A tryptophan on a strand of the ribosomal silencing factor RsfS marks the site considered here, among other hydrophobic side chains and several acidic ones. The binder is a 78-residue helical miniprotein. All structures and binding outcomes below are computed, with no measurements behind them.

Target sequence: MDYLKKESERRQEEKAQINQIVKRIYAVLDDKQAEDIKVIDISEISVLADYFVIAHGRNVSHIDALVDHVEQKLAEDGVFAKHIEKSTDRGWVLMDYSSVIVHIFSEQDRKFYELERIWADGKRIEDVSAL

Starting binder: MIKEEFRELLKSGDKEKLEKFIEEHMKDDEKFKNRMLRIVDDLIEAANSGDKEEAAKKRLVLRSMFLGAARKEVLENQ

Co-folded model of the target and the binder:
């Protein structure tokens, strides 16, 4: 068996597991009416994470609810964030799920920082269900 | 460990350690490195002026840039 082929197959299996986490996060965000959900595959440009999932909420209460629902639903699958960091005004939350990083913004902060433009070299996932 | 190390450095507000960390880990992407270093200046200024909200936002910007700007070099070394 080709050594490089074995490594490729293992990485594909790991990616498939990570893809299921992304699909779950997307489904929760969509169900709870997060706005403008974008998924960017950064695995070819970053060693620290494979995906950014980016969305915004209507207000701080909605952002808080989105965060809580993502945590709750992933916990049902035994998946827990390593760290969650929030800005002081709670208009930007970063949820670190190891290979998947979730950014939930206010619309104002999303427009101001335009972080998704910085990762334009990543692969935008247009159809999350196809993962 | 490296993600956690950077997060702790951002909270510490130690400009020299932050700059050294960024120089060491972003050396192969000069453009991103220089942008991150300028934002470190903004973070330190916000912290010194007591602008907690601006400091929190700058930490999130820097963390996000680090997480997403990993080097093509890592892929080439594998």
């Amino acid at each position: 068996m080709d050594y490089l082929k074995k490594e490729s197959e293992r990485r594909q299996e790991e990616k498939a597991q990570i893809n299921q986490i992304v699909k779950r996060i997307y489904a929760v965000l969509d169900d709870k009416q997060a706005e403008d959900i974008k998924v960017i595959d950064i695995s070819e440009i970053s060693v620290l994470a494979d995906y950014f999932v980016i969305a915004h909420g209507r207000n701080v209460s909605h952002i808080d609810a989105l965060v809580d629902h993502v945590e709750q639903k992933l916990a049902e699958d035994g998946v827990f964030a390593k760290h969650i960091e929030k800005s002081t005004d709670r208009g930007w939350v970063l949820m670190d799920y190891s290979s998947v990083i979730v950014h939930i913004f206010s619309e104002q902060d999303r427009k101001f920082y335009e972080l998704e433009r910085i990762w334009a070299d990543g692969k935008r996932i247009e159809d999350v269900s196809a993962l | 460990m490296i993600k956690e190390e950077f997060r702790e450095l951002l909270k510490s507000g130690d400009k020299e350690k932050l700059e050294k960390f960024i120089e060491e880990h972003m050396k192969d992407d000069e453009k991103f490195k220089n942008r991150m270093l300028r934002i470190v200046d903004d973070l330190i200024e916000a912290a010194n002026s007591g602008d907690k909200e601006e400091a929190a936002k700058k930490r999130l910007v820097l963390r996000s840039m680090f997480l997403g700007a990993a080097r093509k070099e890592v892929l080439e070394n594998q």

Each step alters the parent, meaning the best design so far.

## Step 1: Val61Ile

The Val61Ile variant is predicted to be a far worse binder than the parent. Val61, on binder helix 4, rests against the target's Trp92 and Tyr113. Isoleucine adds only one carbon, yet no reliable complex emerges, perhaps because its shape fits poorly between these rings.

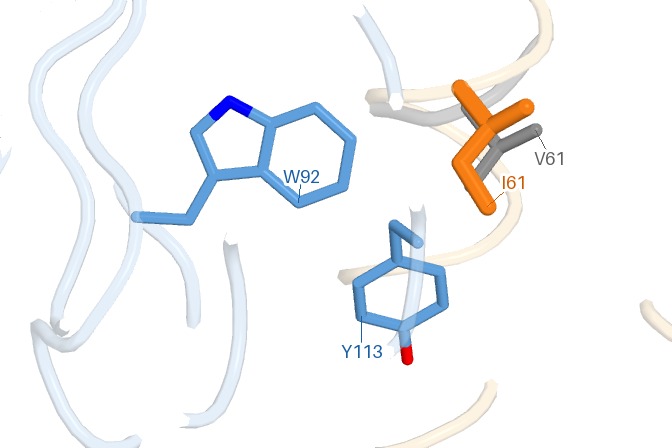
Val61Ile beside target Trp92 and Tyr113, with the old side chain gray, the new one orange and target residues blue. The close-ups each come from a single predicted structure, whose polar contacts are dashed; the text counts only contacts that most of the models share.

## Step 2: Lys57Ile and Leu75Asn

Lys57Ile with Leu75Asn sharply reduces predicted target engagement. Lys57, on helix 4, forms salt bridges with target Asp89 and Asp109, while Leu75, on helix 5, has no lasting contact. The variant cannot be placed confidently. The lost charge is a plausible cause, though the changes are not separated.

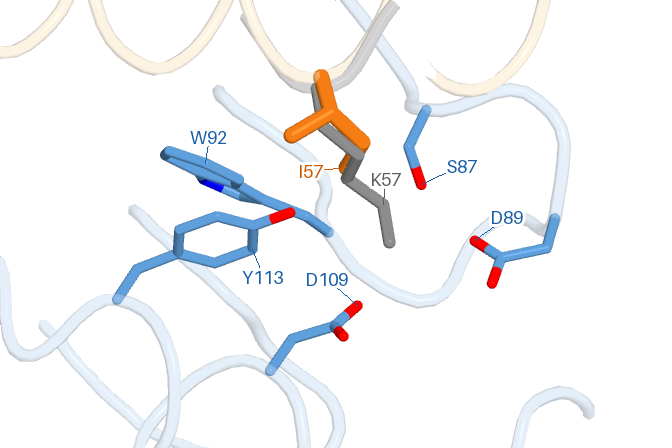
Lys57Ile among target Ser87, Asp89, Asp109 and Tyr113.

## Step 3: Val61Leu

With Val61Leu, modelled binding is stronger, and this variant becomes the parent. Leucine keeps valine's target partners, Trp92 and Tyr113, while binder Ser64 loses target Trp119. No new partner explains the gain, but branching farther from the backbone may suit the aromatic surface.

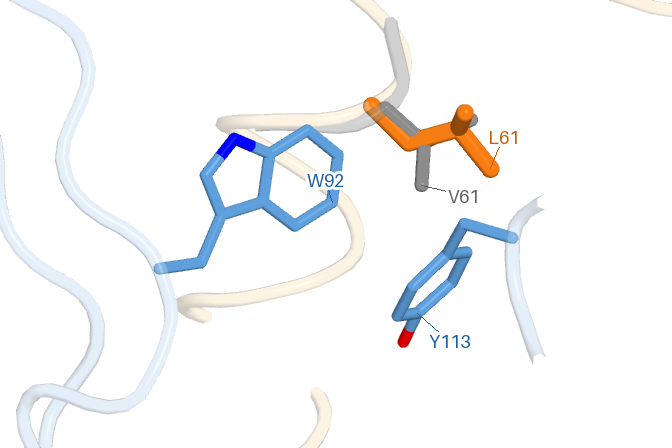
Val61Leu beside target Trp92 and Tyr113.

## Step 4: Gly68Phe and Arg71Phe

The binder with Gly68Phe and Arg71Phe is expected to bind far less avidly. At the end of helix 4, position 68 trades a backbone hydrogen bond to target Trp119 for packing against Ile42, Phe52 and Trp119. Binder loop position 71 loses its faint contacts. The added packing apparently cannot offset the disruption.

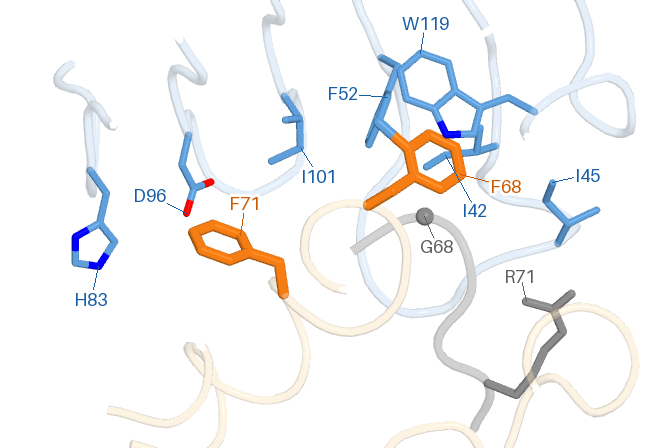
Gly68Phe and Arg71Phe with target Ile42, Ile45, Phe52 and Trp119.

## Step 5: Ala69Val and Ala70Val

Ala69Val with Ala70Val gives a worse predicted binder. In the loop after helix 4, position 69 still only grazes the target, while position 70 gives up target Leu48 for glancing contacts nearby. Branched side chains may keep this loop from settling.

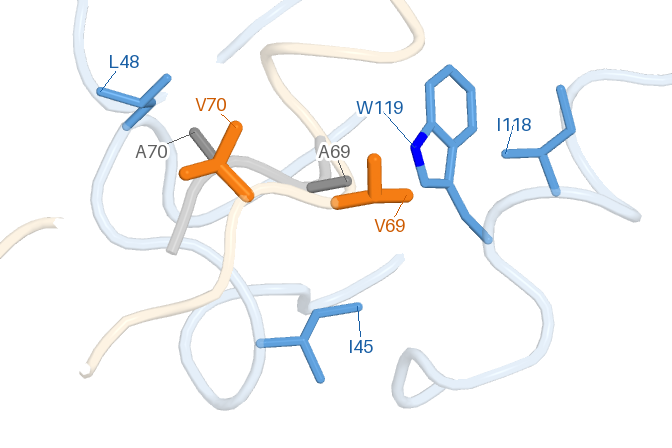
Ala69Val and Ala70Val with target Ile45, Leu48, Ile118 and Trp119.

## Step 6: Leu60Val

The computed effect of Leu60Val is a steep fall in engagement. From helix 4, Leu60 nestles among the target's Glu85, Ser87, Trp92 and Leu94. Valine yields no dependable binding arrangement, probably because it is too short to fill that space.

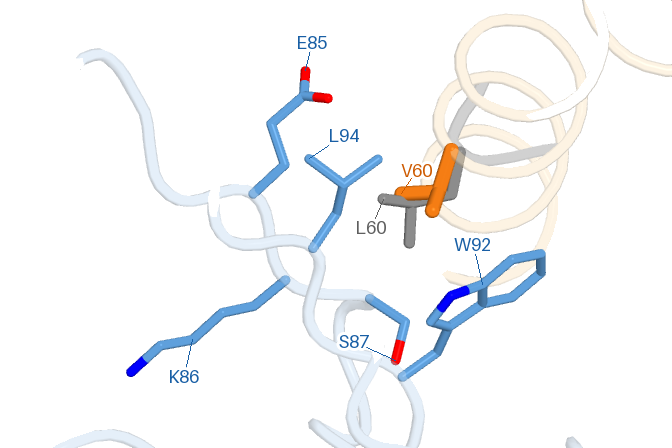
Leu60Val among target Glu85, Ser87, Trp92 and Leu94.

## Step 7: Glu53Asp and Leu61Phe

With Glu53Asp and Leu61Phe, predicted binding is stronger, and both are carried forward. Phe61 keeps target Trp92 and Tyr113 and also reaches Leu115 and Ile118, while binder Phe32 gains target Trp119. Asp53, on helix 4, retains glutamate's contacts and still sits near the like-charged target Asp89. The wider hydrophobic contact may explain the gain, but this step cannot assign credit.

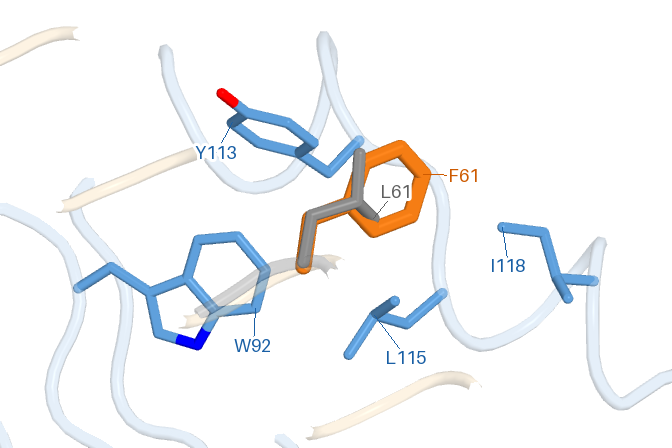
Leu61Phe among target Trp92, Tyr113, Leu115 and Ile118.

## Step 8: Lys3Leu and Arg63Phe

The binder carrying Lys3Leu and Arg63Phe is expected to bind much less avidly. Lys3, on helix 1, pairs with target Asp96, and Arg63, on helix 4, with target Glu85 and Asp96. The replacements preserve packing but erase these salt bridges. Binder Arg7 picks up Asp96, apparently without making up the loss.

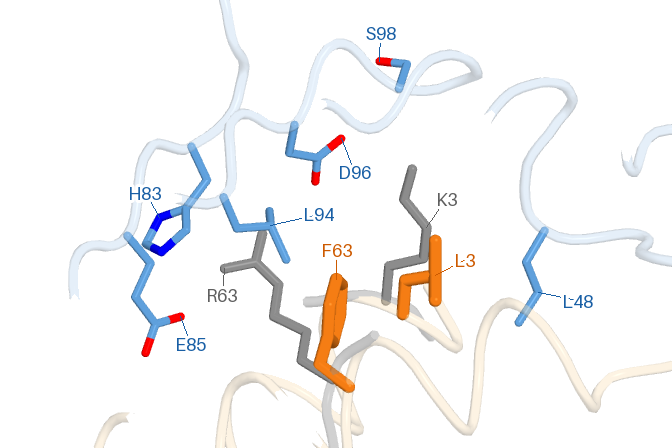
Lys3Leu and Arg63Phe with target Leu48, Glu85, Leu94 and Asp96.

## Step 9: Ala56Phe

The Ala56Phe variant is modelled as a worse binder. This helix 4 position extends its reach from target Ser87 to Glu85 and Lys86. However, binder Leu60 and Arg63 lose some packing and Lys3 loses its salt bridge, suggesting that the ring unsettles the surrounding interface.

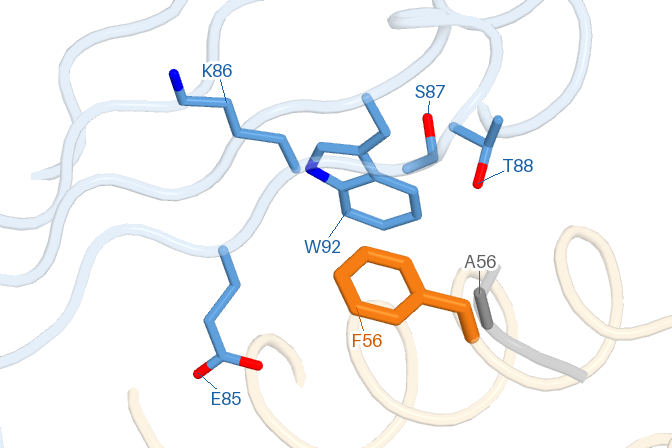
Ala56Phe beside target Glu85, Lys86 and Ser87.

## Step 10: Phe61Val

Phe61Val lowers predicted engagement. Restoring the starting valine keeps target Trp92 and Tyr113 but gives up Leu115 and Ile118. Because binder Asp53 stays, this comparison isolates phenylalanine's advantage over valine, probably its longer reach.

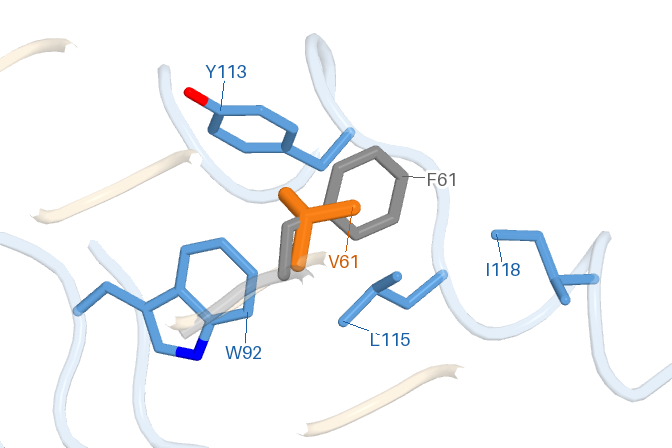
Phe61Val among target Trp92, Tyr113, Leu115 and Ile118.

## Step 11: Asp53Asn and Ala70Arg

With Asp53Asn and Ala70Arg, computed binding is stronger, making this the new parent. Asn53 replaces a like-charge encounter with target Asp89 by an added hydrogen bond, and also bonds to the target backbone at Thr88. Position 70 leaves target Val47 and Leu48 to lie against Ile45 and form a salt bridge with Asp121. Both changes suit an acidic surface, and either or both may help.

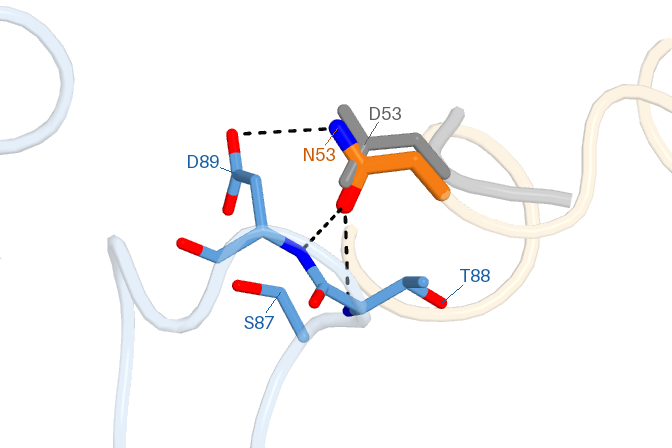
Asp53Asn beside target Ser87, Thr88 and Asp89.

## Step 12: Lys57Trp and Lys58Val

Lys57Trp with Lys58Val is expected to make binding far less avid. In the parent, Lys58 merely brushes target Tyr113, whereas its neighbour Lys57 bridges target Asp89 and Asp109. No convincing complex forms. As in step 2, the lost salt bridges are suspect, although a second change again clouds the inference.

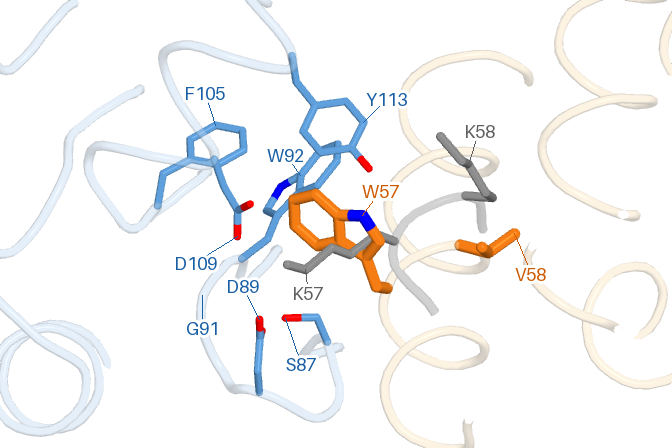
Lys57Trp and Lys58Val, overlaid on the parent's pose, near target Asp89, Trp92, Asp109 and Tyr113.

## Step 13: Arg35Lys

The Arg35Lys variant is predicted to be about as good a binder as the parent, which is retained. Arg35, on helix 3, leans on target Ile118, while lysine finds no steady partner. That contact therefore seems dispensable.

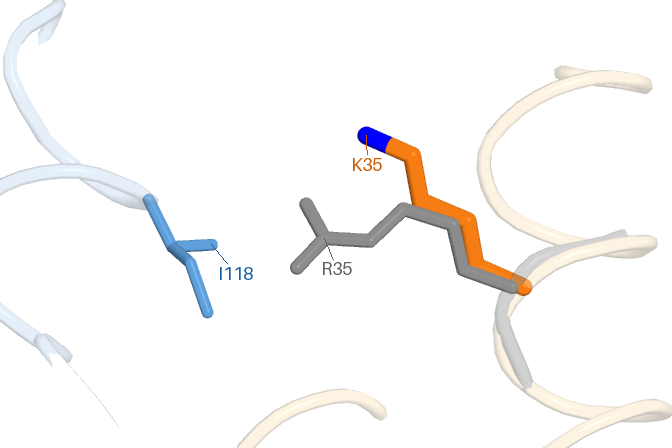
Arg35Lys near target Ile118.

## Step 14: Lys3Asp and Leu60Tyr

Together, Lys3Asp and Leu60Tyr greatly reduce modelled engagement. The parent's Lys3 hydrogen-bonds to the target backbone at Leu48 and Ser98, a donor role aspartate cannot fill, and tyrosine may be too large for Leu60's niche. Without a trustworthy pose for the variant, both explanations remain tentative.

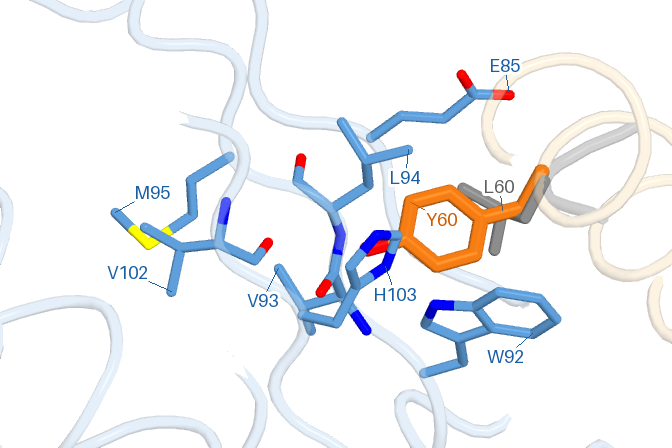
Leu60Tyr, overlaid on the parent's pose, among target Glu85, Trp92, Leu94 and His103.

## Step 15: Glu4Val and Arg63Trp

With Glu4Val and Arg63Trp, predicted binding is weaker. Position 4, on helix 1, loses its hydrogen bond to target His83. Trp63 still touches target Leu94 but lacks arginine's links to His83, Glu85 and Asp96. As in step 8, hydrophobic bulk seems a poor substitute for polar pairing here.

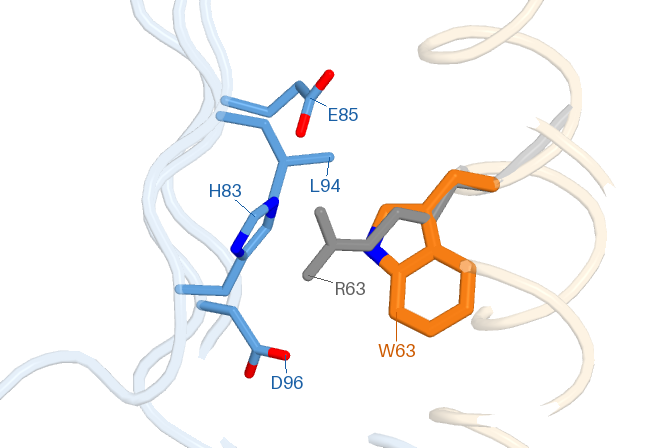
Arg63Trp among target His83, Glu85, Leu94 and Asp96.

## Step 16: Arg35Thr and Arg70Leu

The binder with Arg35Thr and Arg70Leu is expected to bind less avidly. Thr35 loses target Ile118, and Leu70 exchanges target Ile45 and Asp121 for Val47 and Leu48. Binder Gly68 also loses its hydrogen bond. Since step 13 tolerates losing the Ile118 contact, the missing salt bridge is a likelier cause, though an unproven one.

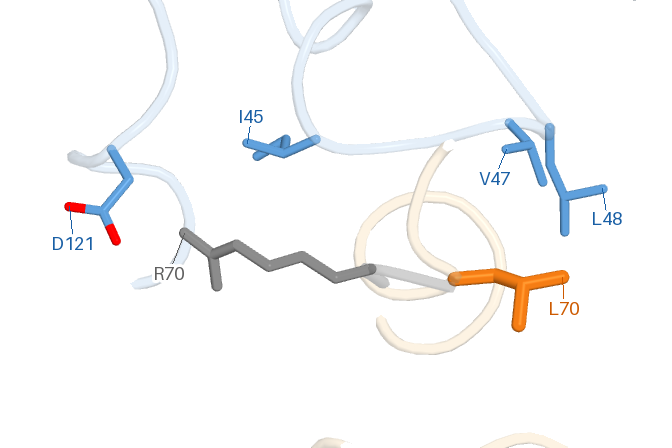
Arg70Leu with target Ile45, Val47, Leu48 and Asp121.

## Step 17: Met65Tyr and Leu67Trp

Met65Tyr with Leu67Trp gives a far worse predicted binder. On helix 4, position 65 moves from grazing target Trp119 to packing against Ile118. Trp67 adds target Leu48, Leu94 and Asp96 to leucine's partners, Phe52 and Ile101. Yet binder Phe32 and Arg35 lose Ile118, and Gly68 loses its hydrogen bond, so the larger rings may shift the helix.

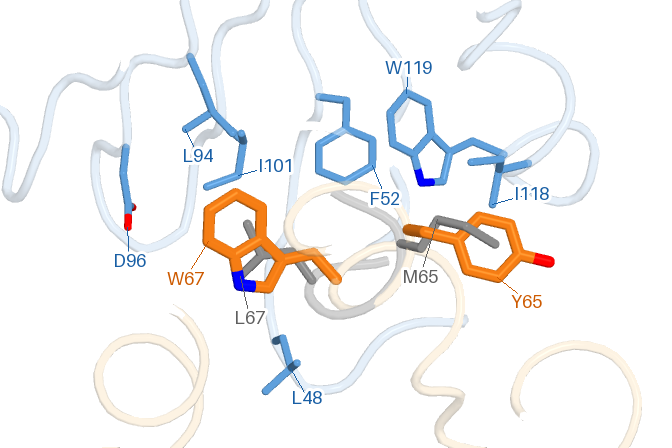
Met65Tyr and Leu67Trp with target Phe52, Ile101, Ile118 and Trp119.

## Step 18: Phe66Gln

Phe66Gln causes a large drop in computed engagement. Phe66, on helix 4, lies against target Leu48, which glutamine scarcely touches. Binder Met65 gains packing against target Trp119, but Gly68 loses its bond there. A polar amide probably covers Leu48 poorly.

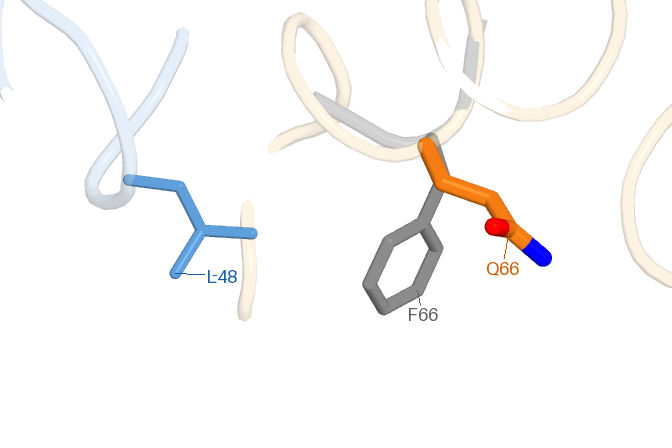
Phe66Gln beside target Leu48.

## What this target wants

The best design comes from step 11. It carries Glu53Asn, Val61Phe and Ala70Arg relative to the start and is predicted to bind far better, with a confidently modelled interface.

Final binder: MIKEEFRELLKSGDKEKLEKFIEEHMKDDEKFKNRMLRIVDDLIEAANSGDKNEAAKKRLFLRSMFLGARRKEVLENQ

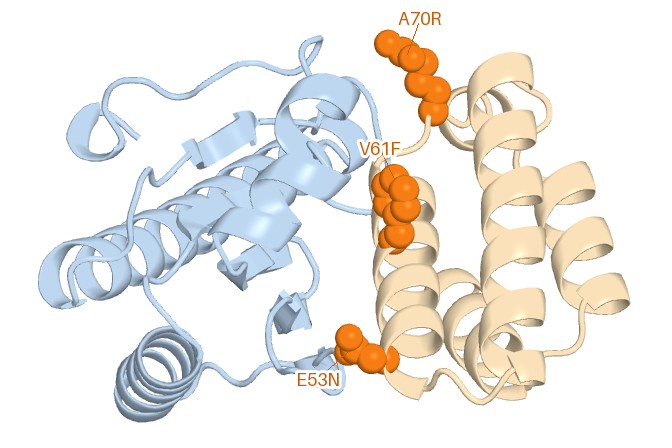
The final complex, with the target pale blue, the binder pale orange and side chains that differ from the start as orange spheres.

The predictions favor an interface carried by binder helix 4. Its hydrophobic core has Leu60 against target Trp92 and Leu94, and Phe61 reaching from target Trp92 to Ile118. Binder Phe66 covers target Leu48, and Leu67 meets target Phe52 and Ile101.

Around that core, they favor positive side chains at binder positions 57, 63 and 70 to meet the target's acids, a neutral amide at 53, and lysine at 3. These preferences are less certain because they come from paired changes.

They argue against valine at 60, valine or isoleucine at 61, glutamine at 66, and hydrophobic replacements for salt bridges. Extra bulk at 56, or in the combinations tried at 65, 67 and 68, also fares poorly: a larger side chain can add contacts of its own while costing others, such as the backbone hydrogen bond from binder Gly68 to target Trp119.